# Editing an antibody Fv against a DUF6573 family protein

The target is a DUF6573 family protein from Paenibacillus alvei.

Target sequence: MSNNKLEEIYGKVIHSYSRAESIADGSLIDVSEMAREAGFKLPVAMTRAVWGEYIVPSDEDMKLGQSVEGRLWDTLSVMFASARCCSRSEMSFSVVFVIDGNSPLKKLKAIIGPGDKFEPVLTVMMPEEE

Starting Fv, with heavy (HC) and light (LC) chains each numbered sequentially: VH: EVQLQQSGPELVKPGASVKMSCKASGYTFTKSEMHWVKQKPGQGLEWIGYIDIESGIKKYNEKFKGKATLTSDKSSSTAYMELSSLTSEDSAVYYCARLRAGGYWGQGTLVTVSA VL: DIVMTQSPATLSVTPGDRVSLSCRASQSIELILHWYRQKSHESPRLLIKYASELESGIPSRFSGSGSGSDFTLSINSVEPEDVGVYYCQNGYPSYLTFGSGTKLEIK

This is the structural model for those sequences.
């Protein structure tokens, strides 16, 4: 009730959907623990699209030795190494994934923006995502 | 600090099996994979395979399928490798290694296969 | 799988020399290339991670460069304790491979 009234008064300027809510509903997957091991000093999450497309292997790829932990580490370590060569708040990077028995190179995007408490946070996403 | 403590040297007869251990400390054992590497005397490093501790997913170098078997025990933070049907070609030092972030290695387990 | 090719196989040098060791990957691995040194009767030890990041405790005379598929390890003034075999390693866990090694010797 009161949230709807605030949106009417201020229009759509007030953000009603937090990063914490996005993690709770699975729109973002929090990967900060492994990211700290890879060297990141800020919270890291990735979109559901990246998680589903690249991080979670198919059953066939699991039989070829692919795991969530391994693919996540590959992604975070490449991102960390790439970030050392780029100081911008948005960057592209490419990761080799083993998919369907092949080793394609896939492009991803990373953006640093404000978190729920205005702290810097990093989000990994598909190149076409916003 | 990350430490990988391997079991001691093994002297075994051809045709036998041997199981060696690698006890991990200084990190969350289930949050990483364990790699195994073979090195014959005077030769280079040869990757055997890995086990992802959390999922139990394994990958072997094709050369070692049927030769090596990788397992782990999460409660003791210990990874194991068993080598079967030993021949003189299996005489080597075997390392376990945590190669995430460029790696920590055990001290190696010497296996000597002698008639 | 990604094949790692190292050259030269052996490098004989005089203390104080600047040396360069080459490593080539069969496809791009971006910056996910690590360098190890193995001294006689020891396990390998990490020197450089992510192509160019010097590991803690490694002397500054060591450096790494390259990206994509061509990588170089440099020692700007070789010391006698640098004797050993140097391996490059593809750092992707799912299909780890090592180069064949470069043996560094003192004349």
């Amino acid at each position: 009730m009161s949230n709807n009234k605030l949106e009417e008064i201020y229009g759509k300027v007030i953000h009603s959907y937090s990063r914490a809510e996005s993690i709770a509903d699975g729109s973002l997957i929090d990967v900060s623990e492994m990211a700290r091991e890879a060297g990141f000093k800020l919270p890291v999450a990735m979109t559901r699209a990246v998680w589903g497309e690249y991080i979670v292997p198919s059953d066939e790829d699991m039989k070829l030795g692919q795991s969530v932990e391994g693919r996540l580490w590959d992604t975070l370590s490449v991102m960390f190494a790439s970030a050392r060569c780029c100081s911008r708040s948005e960057m592209s990077f490419s990761v080799v994934f083993v998919i369907d028995g092949n080793s394609p190179l896939k492009k991803l995007k990373a953006i640093i923006g404000p978190g729920d408490k205005f702290e810097p946070v990093l989000t990994v996403m598909m190149p076409e995502e916003e | 600090e990350v430490q990988l403590q391997q079991s001691g040297p093994e002297l075994v007869k051809p045709g036998a099996s041997v199981k060696m251990s690698c006890k991990a400390s200084g990190y969350t054992f289930t949050k990483s994979e364990m790699h195994w590497v073979k090195q014959k005397p005077g030769q280079g490093l040869e990757w055997i395979g890995y086990i992802d501790i959390e999922s139990g997913i394994k990958k072997y170098n094709e050369k070692f399928k049927g030769k090596a078997t990788l397992t782990s025990d999460k409660s003791s933070s210990t990874a194991y490798m068993e080598l079967s049907s030993l021949t003189s070609e299996d005489s080597a030092v075997y390392y376990c290694a945590r190669l995430r972030a460029g790696g920590y290695w055990g001290q190696g387990t010497l296996v000597t296969v002698s008639a | 799988d990604i094949v790692m090719t190292q050259s030269p196989a052996t490098l004989s040098v005089t203390p104080g020399d600047r040396v360069s060791l080459s490593c080539r990957a069969s496809q791009s691995i971006e910056l996910i290339l690590h360098w190890y040194r193995q001294k006689s009767h020891e396990s390998p030890r990490l020197l450089i991670k992510y192509a160019s990041e010097l590991e803690s405790g490694i002397p500054s005379r060591f450096s790494g460069s390259g990206s994509g598929s061509d990588f170089t390890l440099s020692i700007n003034s070789v010391e006698p304790e640098d004797v050993g075999v140097y391996y490059c390693q593809n750092g992707y866990p799912s299909y780890l491979t090592f180069g064949s090694g470069t043996k560094l010797e003192i004349k």

All structures and outcomes here are computed predictions, and no affinity has been measured.

## Design 1: HC E33->I

HC E33, in CDR-H1, has no lasting contact with the target. Replacing it with isoleucine is expected to enhance affinity, and this design becomes the reference.

The isoleucine only grazes target S67 and G70, and the salt bridge from LC E53 to target R84 disappears, so the contacts explain little. Removing a negative charge near the acidic target E69 may be what helps.

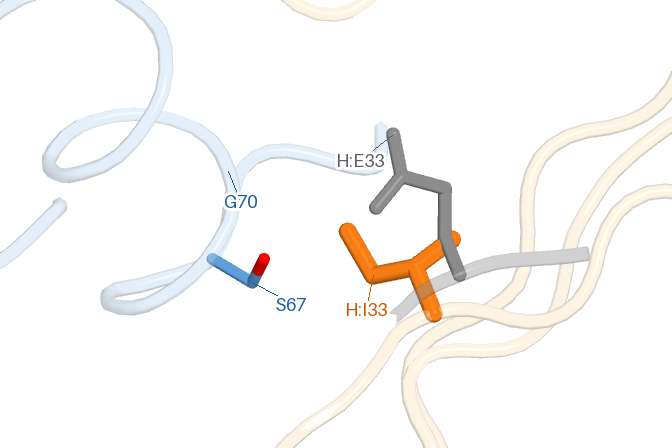
HC E33->I beside target S67 and G70, with the old side chain gray, the new one orange and target residues blue. Each close-up shows one of several predicted models, with close polar atoms joined by dashes; the description keeps to bonds found in a majority of the models.

## Design 2: HC S32->A and HC R100->P

HC S32 brushes target E69. HC R100, in CDR-H3, lies against target M34 and W73 and forms a salt bridge with E37. The design scores far below the reference, and both edits are dropped.

No reliable binding pose emerges. Proline lacks arginine's charge and reach and constrains the backbone, making it the likelier cause, although the edits are not separated.

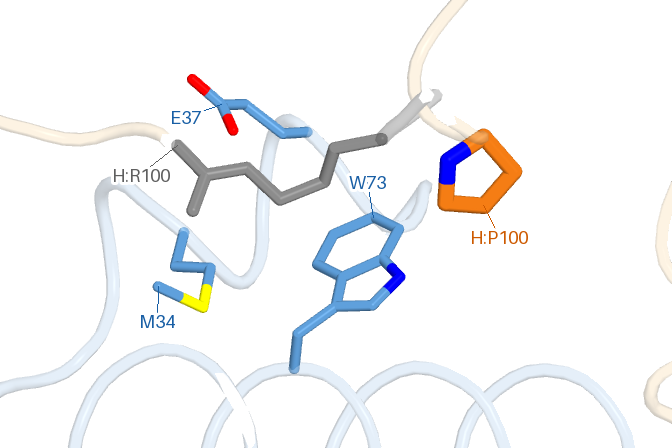
HC R100->P with target M34, E37 and W73, the variant overlaid on the earlier pose.

## Design 3: HC R98->D and LC Y50->W

HC R98 pairs with target E37. LC Y50, in CDR-L2, rests on target S77 and F80 and has hydrogen bonds involving A38 and R84. Predicted affinity is much lower, so the reference stays.

The aspartate finds no steady partner. The tryptophan covers target F80, A81 and R84 but makes neither hydrogen bond. Reversing the charge opposite E37 plausibly hurts, as may losing the tyrosine's polar contacts.

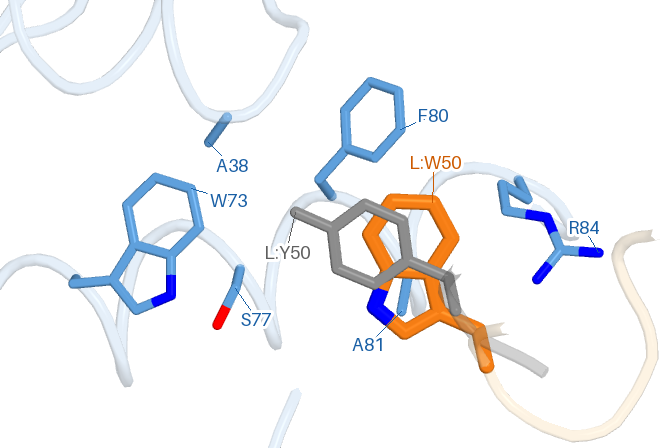
LC Y50->W among target A38, W73, S77, F80, A81 and R84.

## Design 4: HC S55->T and LC S94->P

HC S55 lightly touches target S67. LC S94, in CDR-L3, hydrogen-bonds to the target's G70 backbone and, through both side chain and backbone, to D74. The pair is expected to reduce affinity sharply and is discarded.

The threonine has no stable contact, while the proline sits against target V98. Neighboring LC Y92 also loses its contact with target D74 and its bond to V96. Proline has neither a hydroxyl nor a backbone NH, which probably undoes this polar network.

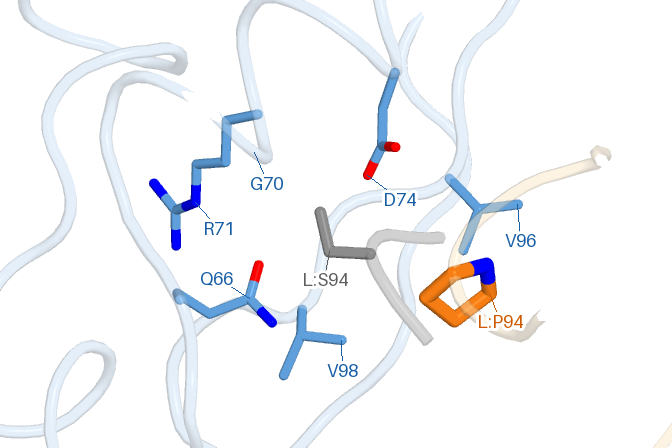
LC S94->P with target Q66, G70, R71, D74, V96 and V98.

## Design 5: HC R98->Q and LC L31->I

HC R98 supplies a salt bridge to target E37, and LC L31, in CDR-L1, leans on target A81. This design scores below the reference, which is retained.

The isoleucine still meets A81, but the glutamine only skims E37, and HC R100 and A101 lose some packing. As in design 3, the result suggests that HC position 98 benefits from a positive charge.

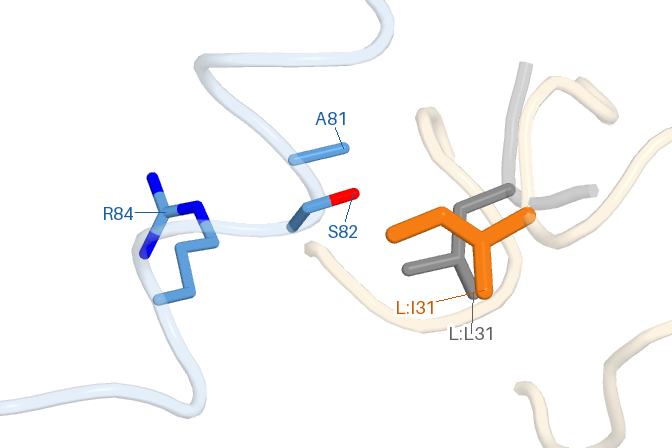
LC L31->I near target A81, S82 and R84.

## Design 6: HC D52->N and HC E54->A

In CDR-H2, HC D52 nestles against target S67 and hydrogen-bonds to it, while HC E54 sits near the like-charged target E69. Predicted affinity falls far lower, and neither edit is kept.

The complex has no dependable pose from which to read contacts. Removing E54 should ease repulsion, so one tentative explanation is that asparagine cannot replace aspartate as the partner of S67.

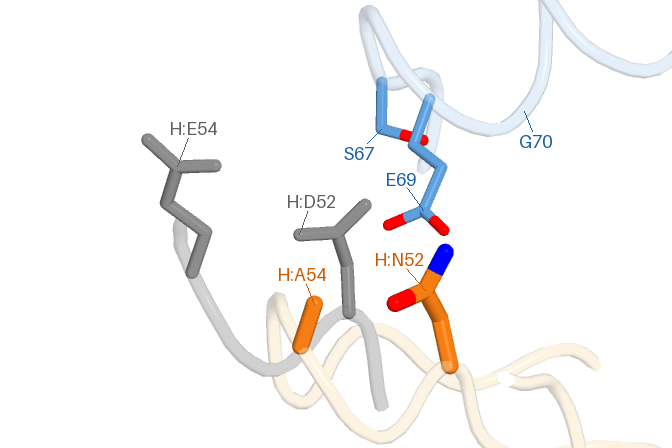
HC D52->N and HC E54->A with target S67, E69 and G70.

## Design 7: HC L99->F and LC P93->I

HC L99 makes no consistent target contact, and LC P93 lies against target V96 and V98. Together the edits are expected to enhance affinity, and both enter the new reference.

The phenylalanine also stays off the target. The isoleucine meets target G70 and W73, and its backbone hydrogen-bonds to D74. LC Q27 gains a bond to the target's S103 backbone, and LC E30 reaches target S94. Replacing proline frees a backbone NH and may let CDR-L3 settle better, though an indirect contribution from HC F99 remains possible.

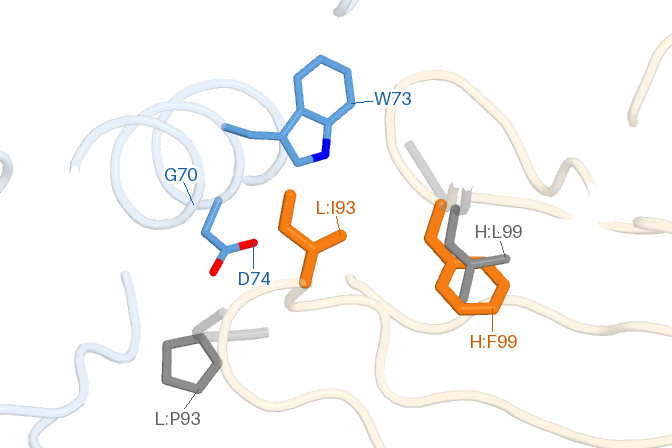
LC P93->I and HC L99->F with target G70, W73 and D74, the old binder overlaid on the new pose.

## Design 8: HC I57->L and LC I93->H

HC I57 spans target M62, G65, Q66 and S67. LC I93 contacts target G70, W73 and D74. The design scores far below the reference and is set aside.

The histidine keeps the isoleucine's contacts, whereas the leucine loses G65 and Q66. Isoleucine's branching close to the backbone may suit that target loop better, but the more polar histidine could also carry a cost.

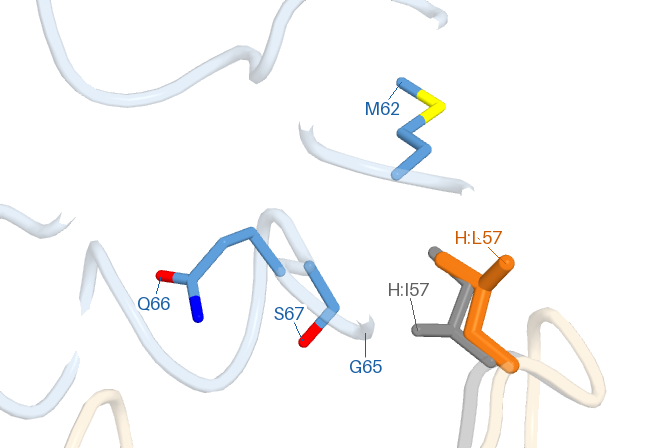
HC I57->L against target M62, G65, Q66 and S67.

## Design 9: HC E54->K

HC E54 places a negative charge close to target E69. With lysine there, predicted affinity is essentially unchanged, and the reference keeps its glutamate.

The lysine makes only glancing contact with E69 and forms no salt bridge. The original repulsion may be too mild for its removal to matter.

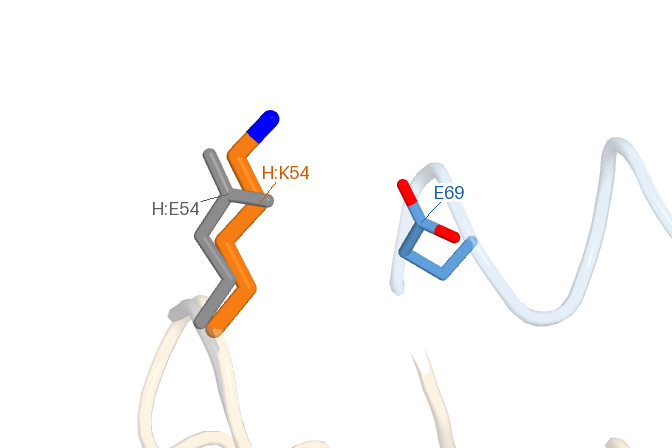
HC E54->K next to target E69.

## Design 10: LC Y92->D and LC S94->D

LC Y92 covers target D74, V78 and V96 and hydrogen-bonds to the V96 backbone. LC S94 bonds to target Q66, G70 and D74. These edits are expected to reduce affinity greatly, so the reference stands.

Both aspartates end up near target D74. LC D94 bonds to Q66 and touches V98, but the tyrosine's packing is gone. Charge repulsion and lost hydrophobic contact probably act together.

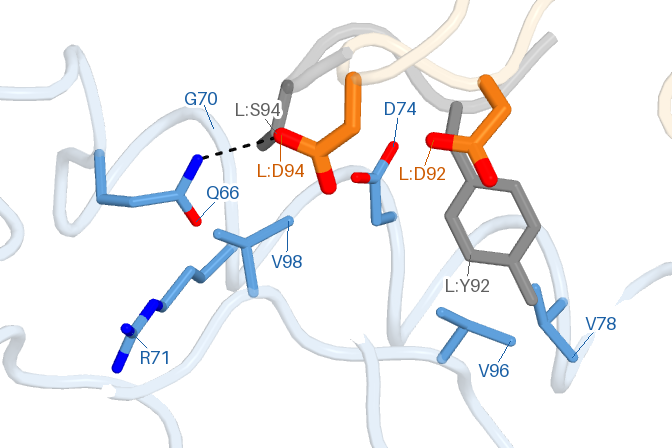
LC S94->D and LC Y92->D with target Q66, G70, R71, D74, V78, V96 and V98.

## Design 11: LC E53->D and LC I93->D

LC E53 forms a salt bridge with target R84. LC I93 rests on target G70 and W73 and bonds through its backbone to D74. Predicted affinity is far lower, and the edits are dropped.

LC D53 preserves the bridge, but LC D93 retains only a faint contact with D74. A carboxylate seems poorly suited to a site between an aromatic ring and another acid.

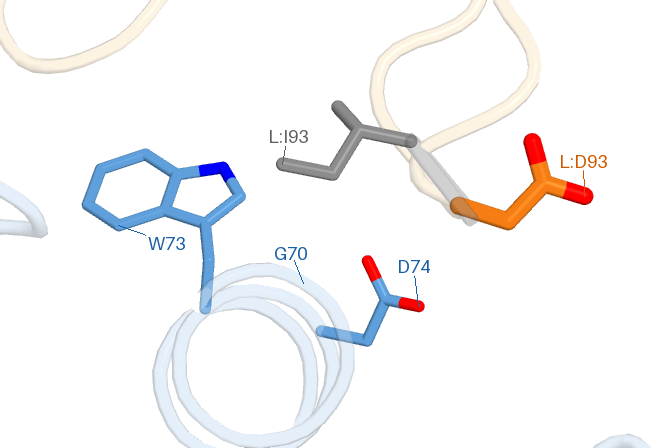
LC I93->D with target G70, W73 and D74.

## Design 12: LC E53->D and LC L96->N

LC E53 pairs with target R84, while LC L96 has no persistent target contact. The design scores about level with the reference and does not replace it.

The aspartate lies against R84 and keeps the salt bridge, and the asparagine stays clear of the target. Either acid appears to serve at LC position 53, which points to LC I93->D as the main problem in design 11.

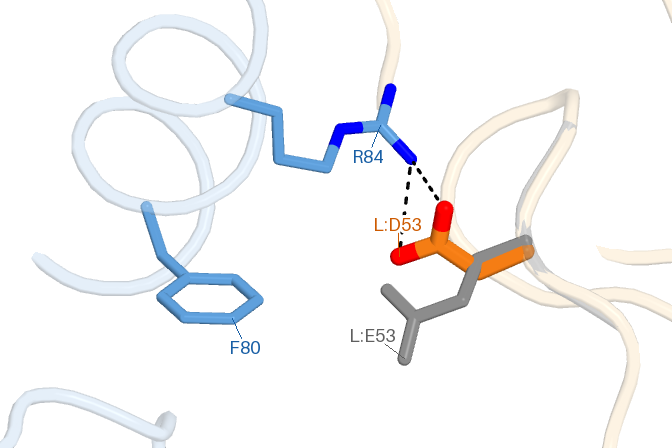
LC E53->D near target F80 and R84.

## Design 13: LC E53->D and LC Y92->A

LC E53 bridges to target R84, and LC Y92 stretches across target D74, V78 and V96. Predicted affinity is lower, leaving the reference in place.

The bridge again survives, but the alanine hardly reaches D74, and LC S94 loses its bonds to target Q66 and G70. Since the aspartate was tolerated in design 12, the missing tyrosine is the likely cause.

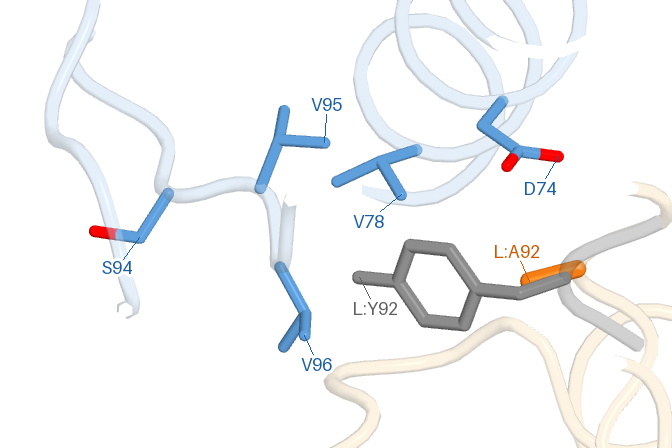
LC Y92->A with target D74, V78, S94, V95 and V96.

## Design 14: LC S52->D

LC S52, in CDR-L2, just brushes target R84. Aspartate here leaves predicted affinity about the same and is not carried forward.

The new side chain makes no steady contact. An acid near an arginine apparently adds little unless it is positioned to pair with it.

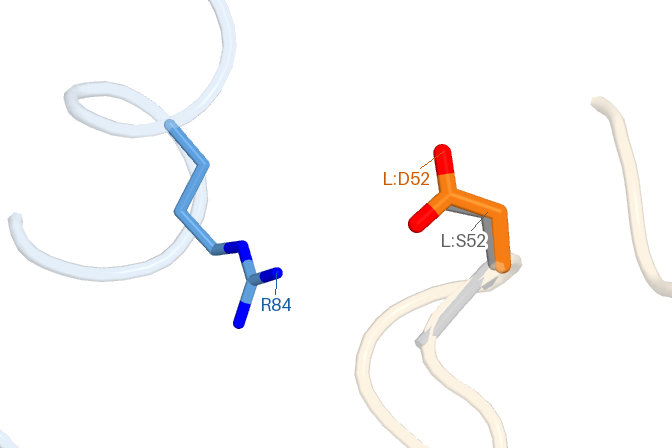
LC S52->D near target R84.

## Design 15: HC R100->N and LC I93->L

HC R100 runs along target M34, E37 and W73, with salt bridges to E37 and E69. LC I93 touches target G70, W73 and D74. The combination scores below the reference and is discarded.

The asparagine keeps only W73, and the leucine holds W73 and D74 but loses G70. Giving up the salt bridges is probably the larger cost, consistent with design 2, though neither design isolates the arginine.

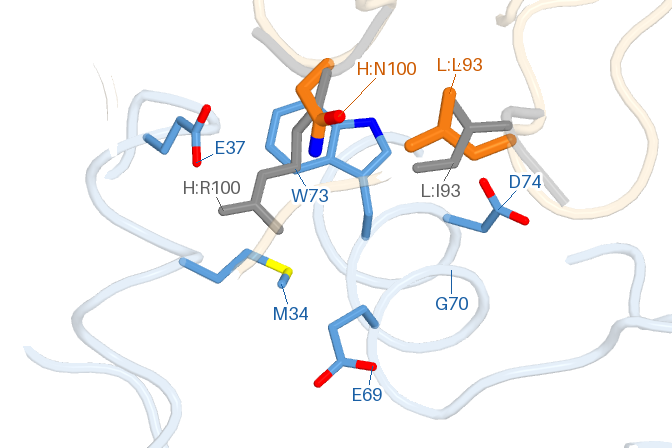
HC R100->N and LC I93->L with target M34, E37, E69, G70, W73 and D74.

## Design 16: HC E54->K and LC Y95->L

HC E54 lies near target E69. LC Y95 sits against target V96 and V98 and hydrogen-bonds to the V96 backbone. Predicted affinity is higher, and this design becomes the reference.

The lysine now lies along E69 and forms a salt bridge, while the leucine contacts only V98. Because the lysine alone made no difference in design 9, the gain appears to need the leucine, by itself or in combination. Its smaller side chain may allow a subtle shift that lets the charges pair.

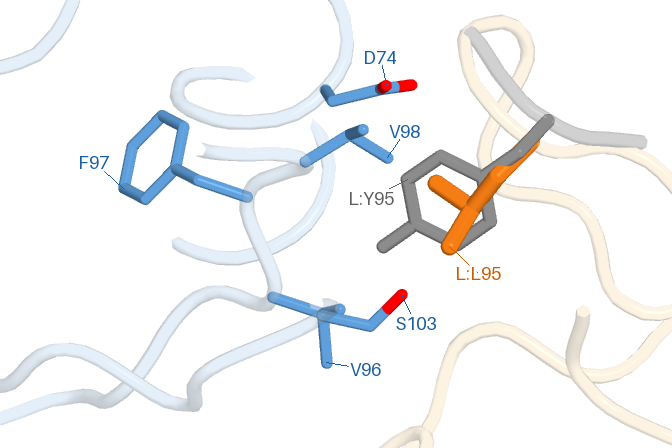
LC Y95->L with target D74, V96, F97, V98 and S103.

## Design 17: HC D52->M and HC I57->L

HC D52 hydrogen-bonds to target S67 and touches E69. HC I57 covers target M62 and the loop from G65 to S67. The edits are expected to reduce affinity, and neither is adopted.

The methionine touches only E69 and the leucine only S67. HC Y50 loses its bond to the target's G65 backbone, and HC K54 loses its salt bridge. As in designs 6 and 8, the original residues seem to fit this loop better.

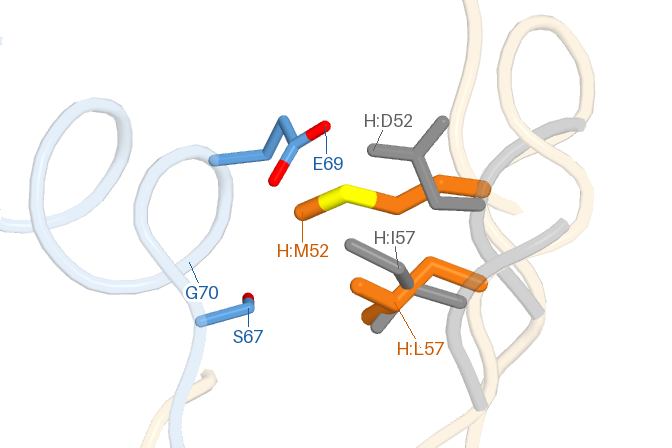
HC I57->L and HC D52->M with target S67, E69 and G70, the old binder overlaid on the new pose.

## The final design

Design 16 is the best overall, carrying HC E33->I, E54->K and L99->F with LC P93->I and Y95->L. It scores far above the starting Fv, and its interface is predicted with confidence.

Final sequence: VH: EVQLQQSGPELVKPGASVKMSCKASGYTFTKSIMHWVKQKPGQGLEWIGYIDIKSGIKKYNEKFKGKATLTSDKSSSTAYMELSSLTSEDSAVYYCARFRAGGYWGQGTLVTVSA VL: DIVMTQSPATLSVTPGDRVSLSCRASQSIELILHWYRQKSHESPRLLIKYASELESGIPSRFSGSGSGSDFTLSINSVEPEDVGVYYCQNGYISLLTFGSGTKLEIK

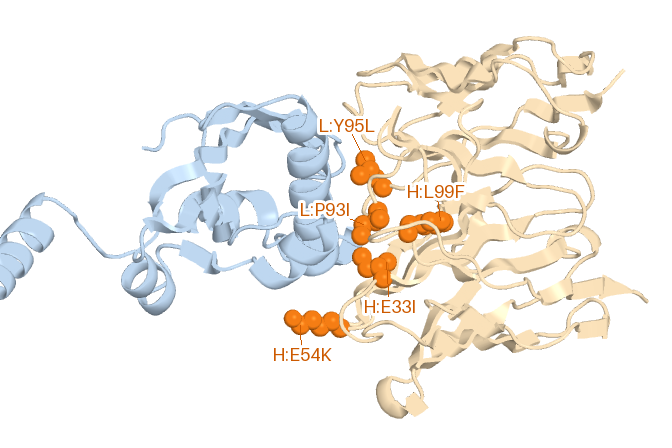
The final complex, with the target pale blue, the binder pale orange and side chains that differ from the start as orange spheres.

## What this target wants from a binder

The predictions favor positive charge facing target E37 and E69, supplied by HC R98 and R100. HC K54 can add a salt bridge, though it brings no gain alone. Nearby, isoleucine is preferred to glutamate at HC position 33. The target's G65 to S67 loop appears best served by the hydrogen-bonding HC D52 and the branched HC I57.

On the light chain, the predictions favor the large aromatic Y92 over target V78 and V96, the hydrophobic I93 against target W73, and the small polar S94 bonding to target D74. Leucine at LC position 95 suits target V98 when combined with HC K54. Opposite target R84, either acid works at LC position 53, while an extra acid at LC position 52 adds nothing.

The designs with lower predicted affinity suggest avoiding acids at LC positions 92 to 94 near target D74, proline at HC position 100 or LC position 94, and loss of either CDR-H3 arginine. Even the conservative HC I57->L merits caution. Most edits come in pairs, so these preferences for individual positions remain inferences.